# A helical minibinder against a MarR family regulator

An arginine stands out from one helix of the target, a MarR family transcriptional regulator from Pseudomonadota, and meets a row of acidic side chains on the binder. Other arginines lie nearby, and beyond them is a patch rich in leucine and alanine. The binder is a 93-residue miniprotein that reaches across both surfaces. All structures and effects on binding described here come from a prediction model, so they are plausible estimates and have not been measured.

Target sequence: MPDSPRVRFGSLLSQASRAWRRAVNRRLQPYGLTEATWLPLVRLSRAQTPMRQKDLAASLGLDGSSVVRLLDALQAAGLITRREEDGDRRAKAIVLTAQGQATVEQVEQVAAQVRAAALADISDRELRRAFDLLQGIVLRLEAETGTEDVQ

Starting binder sequence: QNAYERAFSNHLVWQLESEVHYNKLLAEAGNDEKLVQKILADFLADVLGFVAKEYAGLDPDDPFYEDALAGIKDILDEAAEFAQGILNKVRAQ

Predicted complex (target, then binder):
Amino acid sequence: MPDSPRVRFGSLLSQASRAWRRAVNRRLQPYGLTEATWLPLVRLSRAQTPMRQKDLAASLGLDGSSVVRLLDALQAAGLITRREEDGDRRAKAIVLTAQGQATVEQVEQVAAQVRAAALADISDRELRRAFDLLQGIVLRLEAETGTEDVQ
Amino acid sequence: QNAYERAFSNHLVWQLESEVHYNKLLAEAGNDEKLVQKILADFLADVLGFVAKEYAGLDPDDPFYEDALAGIKDILDEAAEFAQGILNKVRAQ
């Protein structure tokens, strides 16, 4: 039966992820924010240490020239700055401005609205079980990647 | 990178560059509805060109082909919603 939950589970995960992102994007449209703006800012805000250009590129799946264009646009919009670290002009850290931080806070408020809508009427027990299921899948699949040698 | 991840990354860069260009034009147009309509038509034409290029570059044998197609449809839907929202705001002036 090709329509079984086991067969469709992976595609359902993809659908849920896209639906979630689209719900966020839709709520941010009145504020003039798109994923090209808010995603890099959120990644920068959640990093435990200041990210460099190549760290952000890796996080977003962008090549070097693409991330340079992204950073130039974000800086022109007043959302980030770059500063030299340890006197190395090539190793600039990316820092959110006050406006960039305010933007992240607005995005986090929208994210909370999406969580409330998407998880409405789901009990804590159901949510915990779903979370543990998905986390287990992630851990199992990441263990396979971590144990696979370069072929 | 799978087809979905590549399409997402390409879209992110294109979206940013498109935003810089079209937001500047829209700001200059202000509440001139005819000029705004022209700018939005050009925007949607650019969206369709980008989507066509991304679709033509998809490998149908990629395990994430259907996910990439769904993402492309989301790009179209979001662009249409954006354009309509702008036009509605201008018409309410």

The arginine is target R22, which forms salt bridges with D74, D77 and E81 on binder helix 3. Binder helix 1 covers the nonpolar patch of target A36, L39, L60, L62 and L70, with polar contacts to target T34 and R69 at its edges. Each mutant is made from the running best and compared with it, beginning with the starting design.

## The N-terminus and the polar contacts

Q1S shortens the binder's first residue, a loop glutamine that only grazes target G61. The substitution is predicted to be tolerated, with no clear change, and is not carried forward. The serine finds no lasting partner on the target, and the glutamine probably has little to lose here.

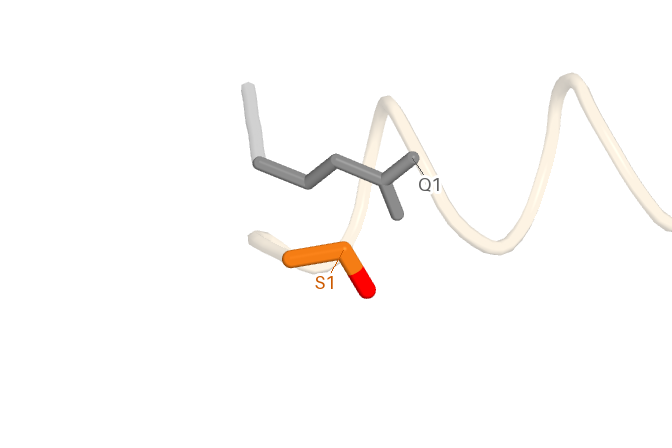
Q1S, with the old binder laid onto the new pose, the old side chain gray and the new one orange; target residues, blue in the close-ups, are too distant to be drawn here. Throughout, dashed lines are the polar contacts of just the one model drawn; a bond that most other predictions lack is treated as absent in the text.

Q15L replaces a helix 1 glutamine that rests against target T34 and A36 and hydrogen bonds to the A36 backbone. This mutant is predicted to be damaging. It has no reliable placement on the target, so its contacts cannot be read. Leucine is similar in size but lacks the amide, which suggests that filling the space is not enough at this position.

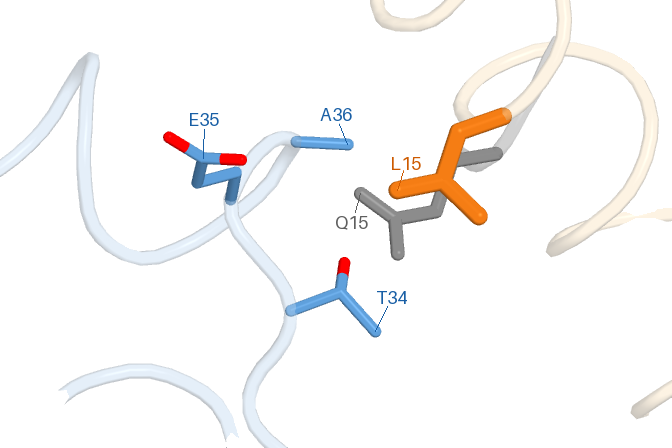
Q15L beside target T34, E35 and A36.

Q15D, A70L and G71S come together. Besides changing the glutamine at target T34 and A36, they enlarge two helix 3 residues: A70, which lies against target R18, and G71, which just reaches it. The combination is predicted to be damaging, and the bound arrangement becomes uncertain. Aspartate would bring a negative charge near target E35, and leucine might crowd R18, but the effects cannot be separated.

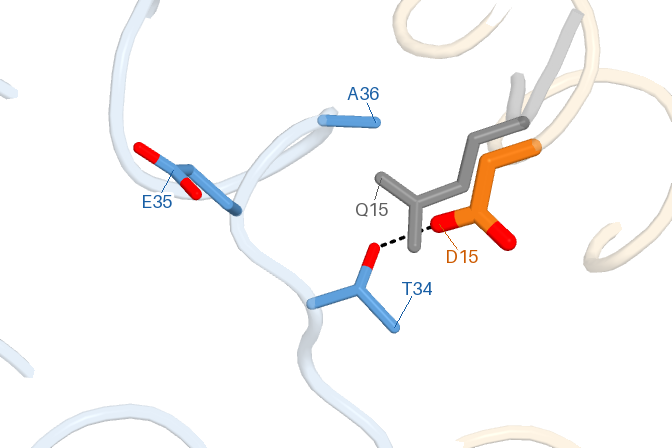
Q15D with target T34, E35 and A36.

E17L removes the helix 1 glutamate that forms a salt bridge with target R69. The prediction is that this is damaging, and no dependable complex emerges. A leucine could lie along the hydrocarbon part of an arginine but cannot balance its charge, so the missing ion pair is the likely cost.

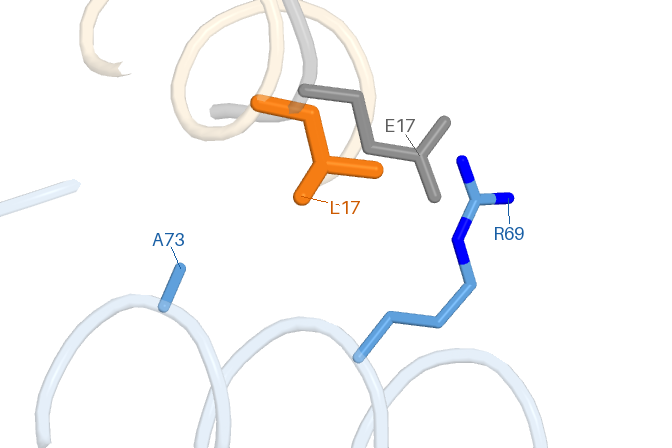
E17L near target R69 and A73.

S9D alters a helix 1 serine that hydrogen bonds to the backbone of target L60 and G61, where a helix gives way to a loop. It is predicted to be damaging, with the binder's position left unresolved. The end of a helix typically exposes carbonyl oxygens, and a larger, negatively charged side chain may sit poorly against them.

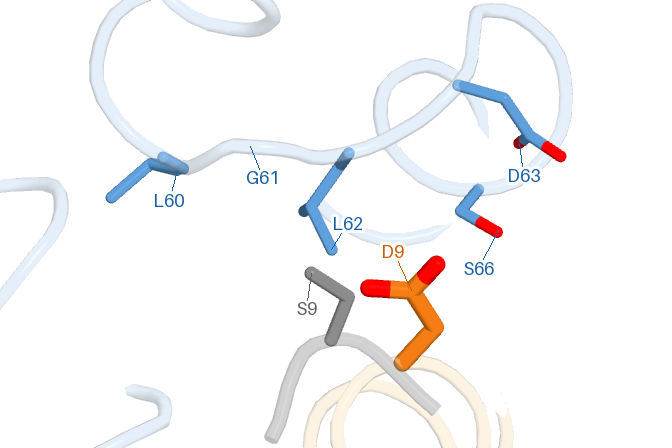
S9D next to target L60, G61, L62, D63 and S66.

On helix 3, E78S shortens a glutamate that hydrogen bonds to target N25. This too is predicted to be damaging. The model settles on no convincing pose, so any reason is tentative. Serine is probably too short to reach N25, and it takes away a negative charge close to target R22.

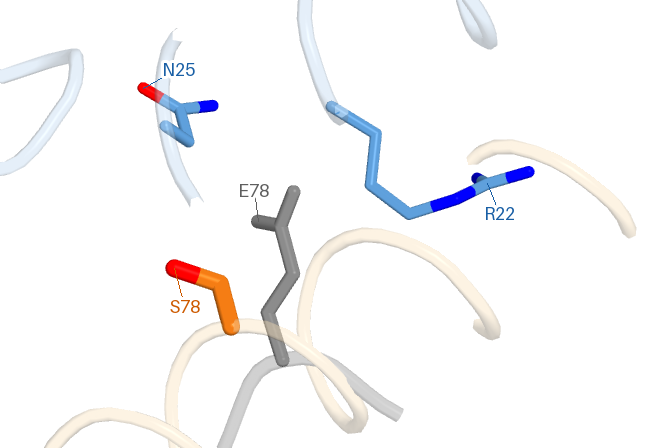
E78S facing target R22 and N25.

Q15I puts isoleucine in place of the binder glutamine that contacts target T34 and the A36 backbone. The effect is predicted to be severely damaging, and no trustworthy contacts can be assigned. Like leucine and aspartate, isoleucine cannot reproduce the amide's hydrogen bonding. Its branching close to the backbone may add a further penalty within a helix.

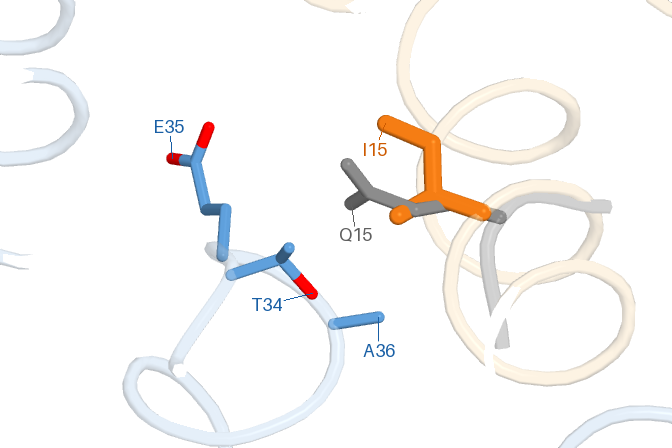
Q15I laid onto the earlier design's pose, with target T34, E35 and A36.

## Helix 1 over the nonpolar patch

The next mutant combines L12K, E17M and D77E. Binder L12 nestles among target E35, A36 and L60, while E17 pairs with target R69 and D77 with target R22. Together the substitutions are predicted to be highly damaging, and the binder cannot be placed with confidence. Burying a lysine and removing the charge opposite R69 are both plausible causes, although neither is isolated here.

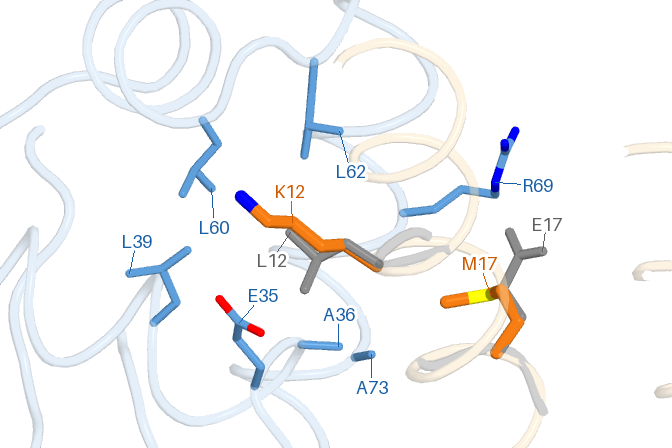
L12K and E17M among target E35, A36, L39, L60, L62, R69 and A73.

L16V trims a binder leucine that leans on target L70 and A73. It is predicted to be tolerated, leaving things about level, so the starting design remains the running best. The valine meets target A36, L70 and L74, and binder L12, V13 and V20 gain contacts with target L62, R69 and A73, respectively. In exchange, binder Y4 leaves target R18, F8 leaves target E35, and Q15 loses its hydrogen bond to the target backbone. The gains and losses appear to cancel.

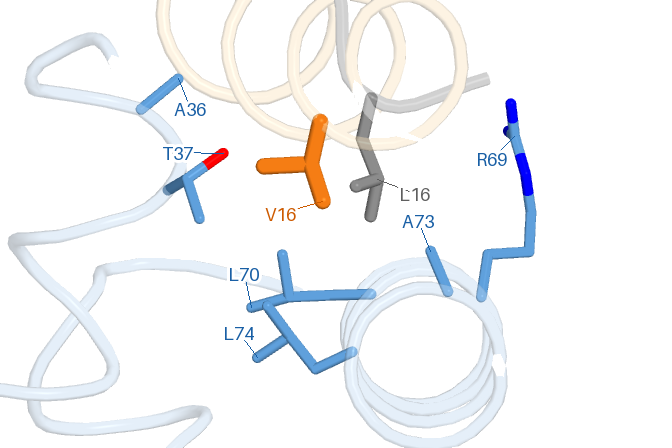
L16V surrounded by target A36, T37, R69, L70, A73 and L74.

## Helix 3 opposite target Q29

F82Q exchanges a binder phenylalanine that makes only glancing contact with target Q29. The substitution is predicted to be strongly advantageous, and this mutant becomes the running best. Residue 82 now sits against Q29 and hydrogen bonds to it through its own backbone. A flexible polar side chain probably suits this edge of the site better than a bulky ring, and may let the helix approach more closely.

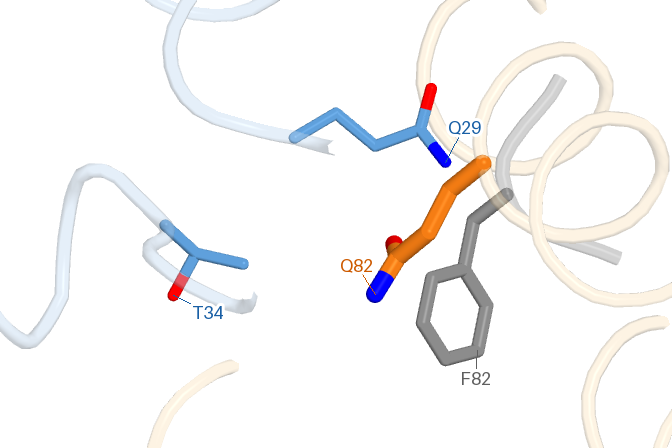
F82Q with target Q29 and T34.

## Helix 1 between target E35 and R69

L12P, made with Q82 in place, changes the binder leucine lodged against target E35, A36 and L60. It is predicted to be very damaging. The proline holds no steady contact and the binder shifts. Binder F8 comes away from target E35 and L39, and Q1 loses a hydrogen bond that it makes to the target G61 backbone in the running best. Proline lacks a backbone NH, so it likely distorts helix 1 as well as vacating the leucine's space.

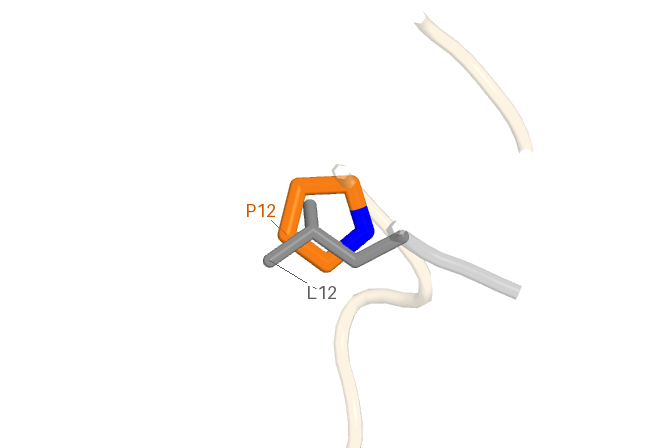
L12P, with the old binder laid onto the new pose and no target residue near enough to be drawn.

E17M, now on its own, replaces the binder's salt bridge partner for target R69. The result is predicted to be severely damaging. Methionine still lies against R69, but the ion pair is gone, and on helix 3, E78 and Q82 lose their packing with target R22 and Q29. As with E17L, nonpolar bulk seems a poor substitute for a complementary charge.

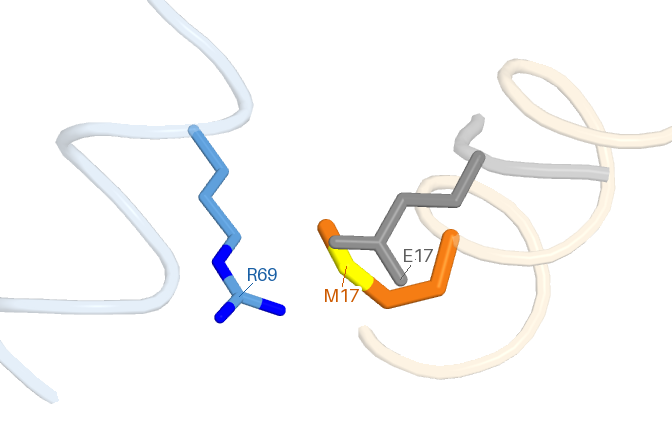
E17M alongside target R69.

F8R, S9A and E19D change three helix 1 positions at once. In the running best, F8 contacts target E35 and L39, S9 hydrogen bonds to the backbone of target L60 and G61, and E19 hydrogen bonds to target T34. The set is predicted to be advantageous, and all three join Q82 in the running best.

Binder R8 forms a salt bridge with target E35, although it also comes near the like charge of target R21. D19 keeps the hydrogen bond and packing at T34. A9 only brushes target G61 and L62, and both it and binder Q1 are without the earlier backbone hydrogen bonds. The new salt bridge may outweigh those losses, but no single substitution can take the credit. The serine hydroxyl looks dispensable in this setting, which fits the idea that S9D suffers from added charge or size.

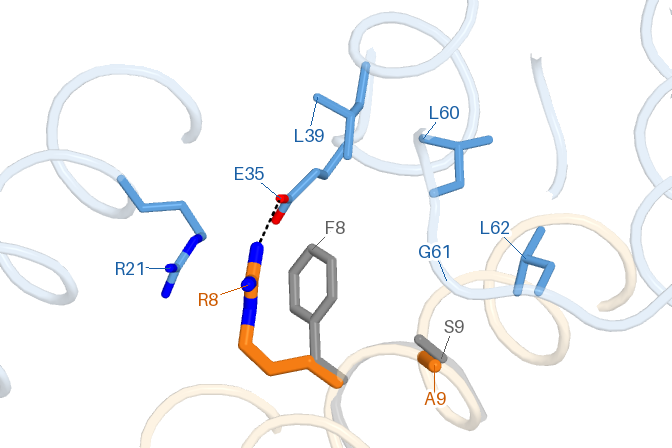
F8R and S9A with target R21, E35, L39, L60, G61 and L62.

## Around target N25 and T34

E78W puts a large aromatic ring where the binder's glutamate lies against target R22 and N25 and hydrogen bonds to the latter. This is predicted to be highly damaging, and the complex is no longer well defined. Since both a small serine and a bulky tryptophan fare poorly, the position probably depends on glutamate's combination of reach and charge.

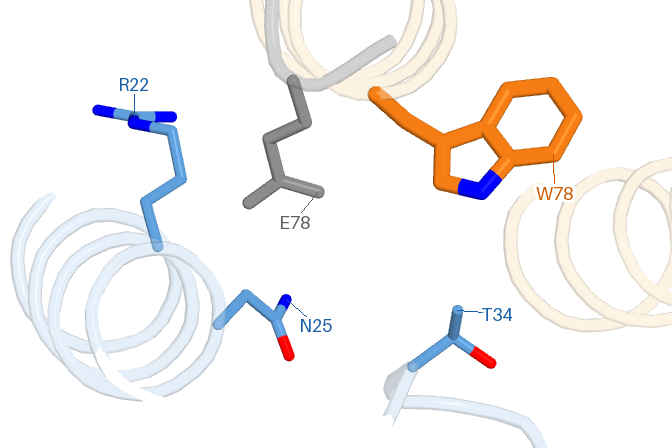
E78W near target R22, N25 and T34.

V13T, D19S and Q82S each introduce a hydroxyl. Beforehand, binder V13 touches target L62, D19 hydrogen bonds to target T34, and Q82 rests on target Q29. The mutant is predicted to be strongly damaging. T13 only skims target L62 and S66, S19 has no stable partner, and binder L12 loses target L60. S82 still contacts Q29 and makes a backbone hydrogen bond to it. The lost contacts point toward the helix 1 substitutions, though neither is tested alone.

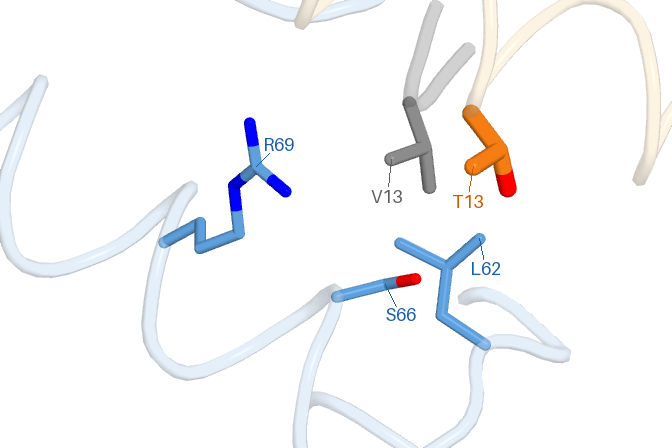
V13T beside target L62, S66 and R69.

## Along helix 1 from the N-terminus

Y4E, E5H and E17S are made together. Binder Y4 hydrogen bonds to target R21 in the running best, E5 has no regular target contact, and E17 pairs with target R69. The combination is predicted to be very damaging and yields no credible bound pose. Losing the R69 salt bridge would be consistent with the other mutants at position 17, but the substitutions at 4 and 5 may contribute.

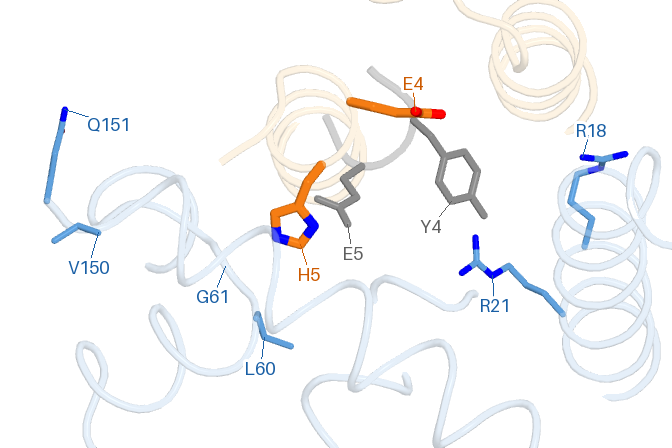
Y4E and E5H with target R18, R21, L60, G61, V150 and Q151.

Q1H, E5D and L12Y involve two peripheral binder residues and a central one. Q1 lightly touches target G61, E5 has no steady partner, and L12 fits against target E35, A36 and L60. This mutant is predicted to be severely damaging. H1 and D5 make no lasting contacts, while Y12 keeps the leucine's neighbors and adds target L39 and L62. The contacts alone do not explain the outcome. Tyrosine may be too bulky or polar for the pocket, but its effect is not isolated.

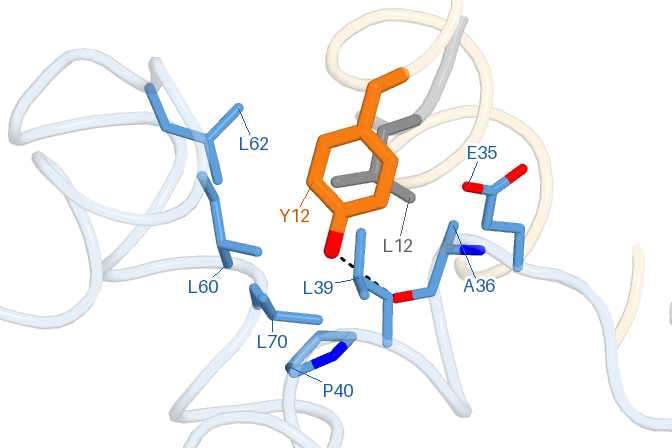
L12Y among target E35, A36, L39, P40, L60, L62 and L70.

L16A cuts the binder leucine lying on target L70 and A73 back to a methyl side chain. It is predicted to be advantageous and is carried into the running best. The alanine itself scarcely reaches target A36, L70 and A73. However, binder V13 and E17 now pack against target R69, and Q1 regains its hydrogen bond to the target G61 backbone. A smaller residue may let helix 1 settle more favorably, without the offsetting losses seen with valine.

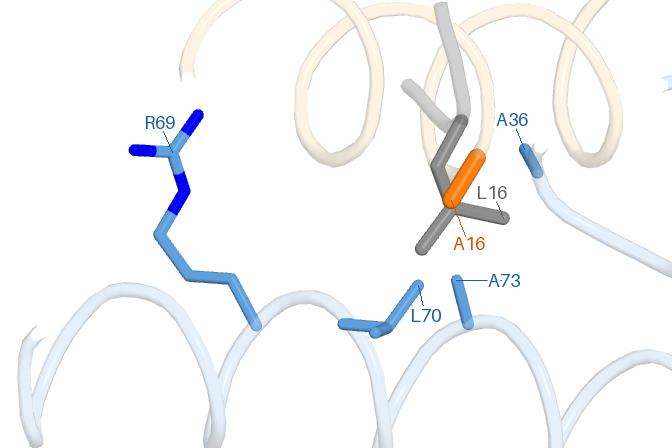
L16A with target A36, R69, L70 and A73.

## The whole interface

The best design overall carries F8R, S9A, L16A, E19D and F82Q. Relative to the start, this set is predicted to be strongly advantageous, and the interface is modelled with confidence.

Final binder sequence: QNAYERARANHLVWQAESDVHYNKLLAEAGNDEKLVQKILADFLADVLGFVAKEYAGLDPDDPFYEDALAGIKDILDEAAEQAQGILNKVRAQ

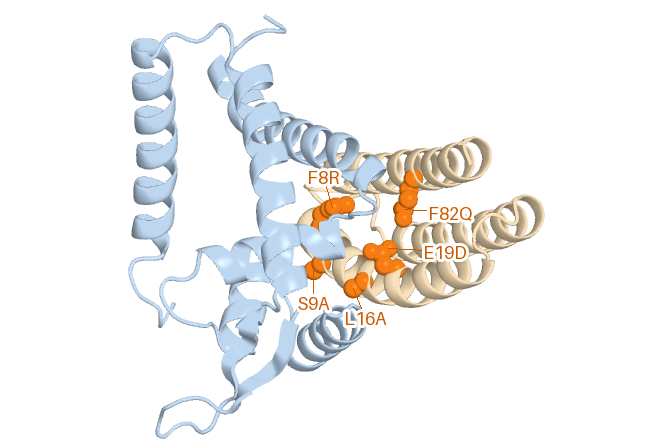
The whole final complex, with the target pale blue, the binder pale orange and the side chains that differ from the start shown as orange spheres.

The predictions favor a binder that offers an acidic helix to the target's arginines and a partly nonpolar helix to its leucine-rich patch. On helix 3, D74, D77 and E81 pair with target R22, D74 also pairs with target R18, and D67 hydrogen bonds to target S14, although none of these is varied alone. Glutamate is preferred at 78, opposite target N25, and glutamine is much preferred to phenylalanine at 82, opposite target Q29.

On helix 1, the predictions favor leucine at 12 and valine at 13 over the nonpolar patch, with a small alanine at 16. Around them, they favor glutamine at 15 for the target A36 backbone and glutamate at 17 for target R69. Arginine at 8 near target E35, alanine at 9 and aspartate at 19 near target T34 are supported as a group.

The predictions disfavor removing the charge at binder 17 or 78, replacing the amide at 15 with a hydrocarbon, and placing aspartate at 9 or proline at 12. Lysine and tyrosine at 12 are also suspect, though they appear only in combinations. Across this site, matching charge and hydrogen bonding while leaving room for the helices to settle appears to matter more than adding bulk.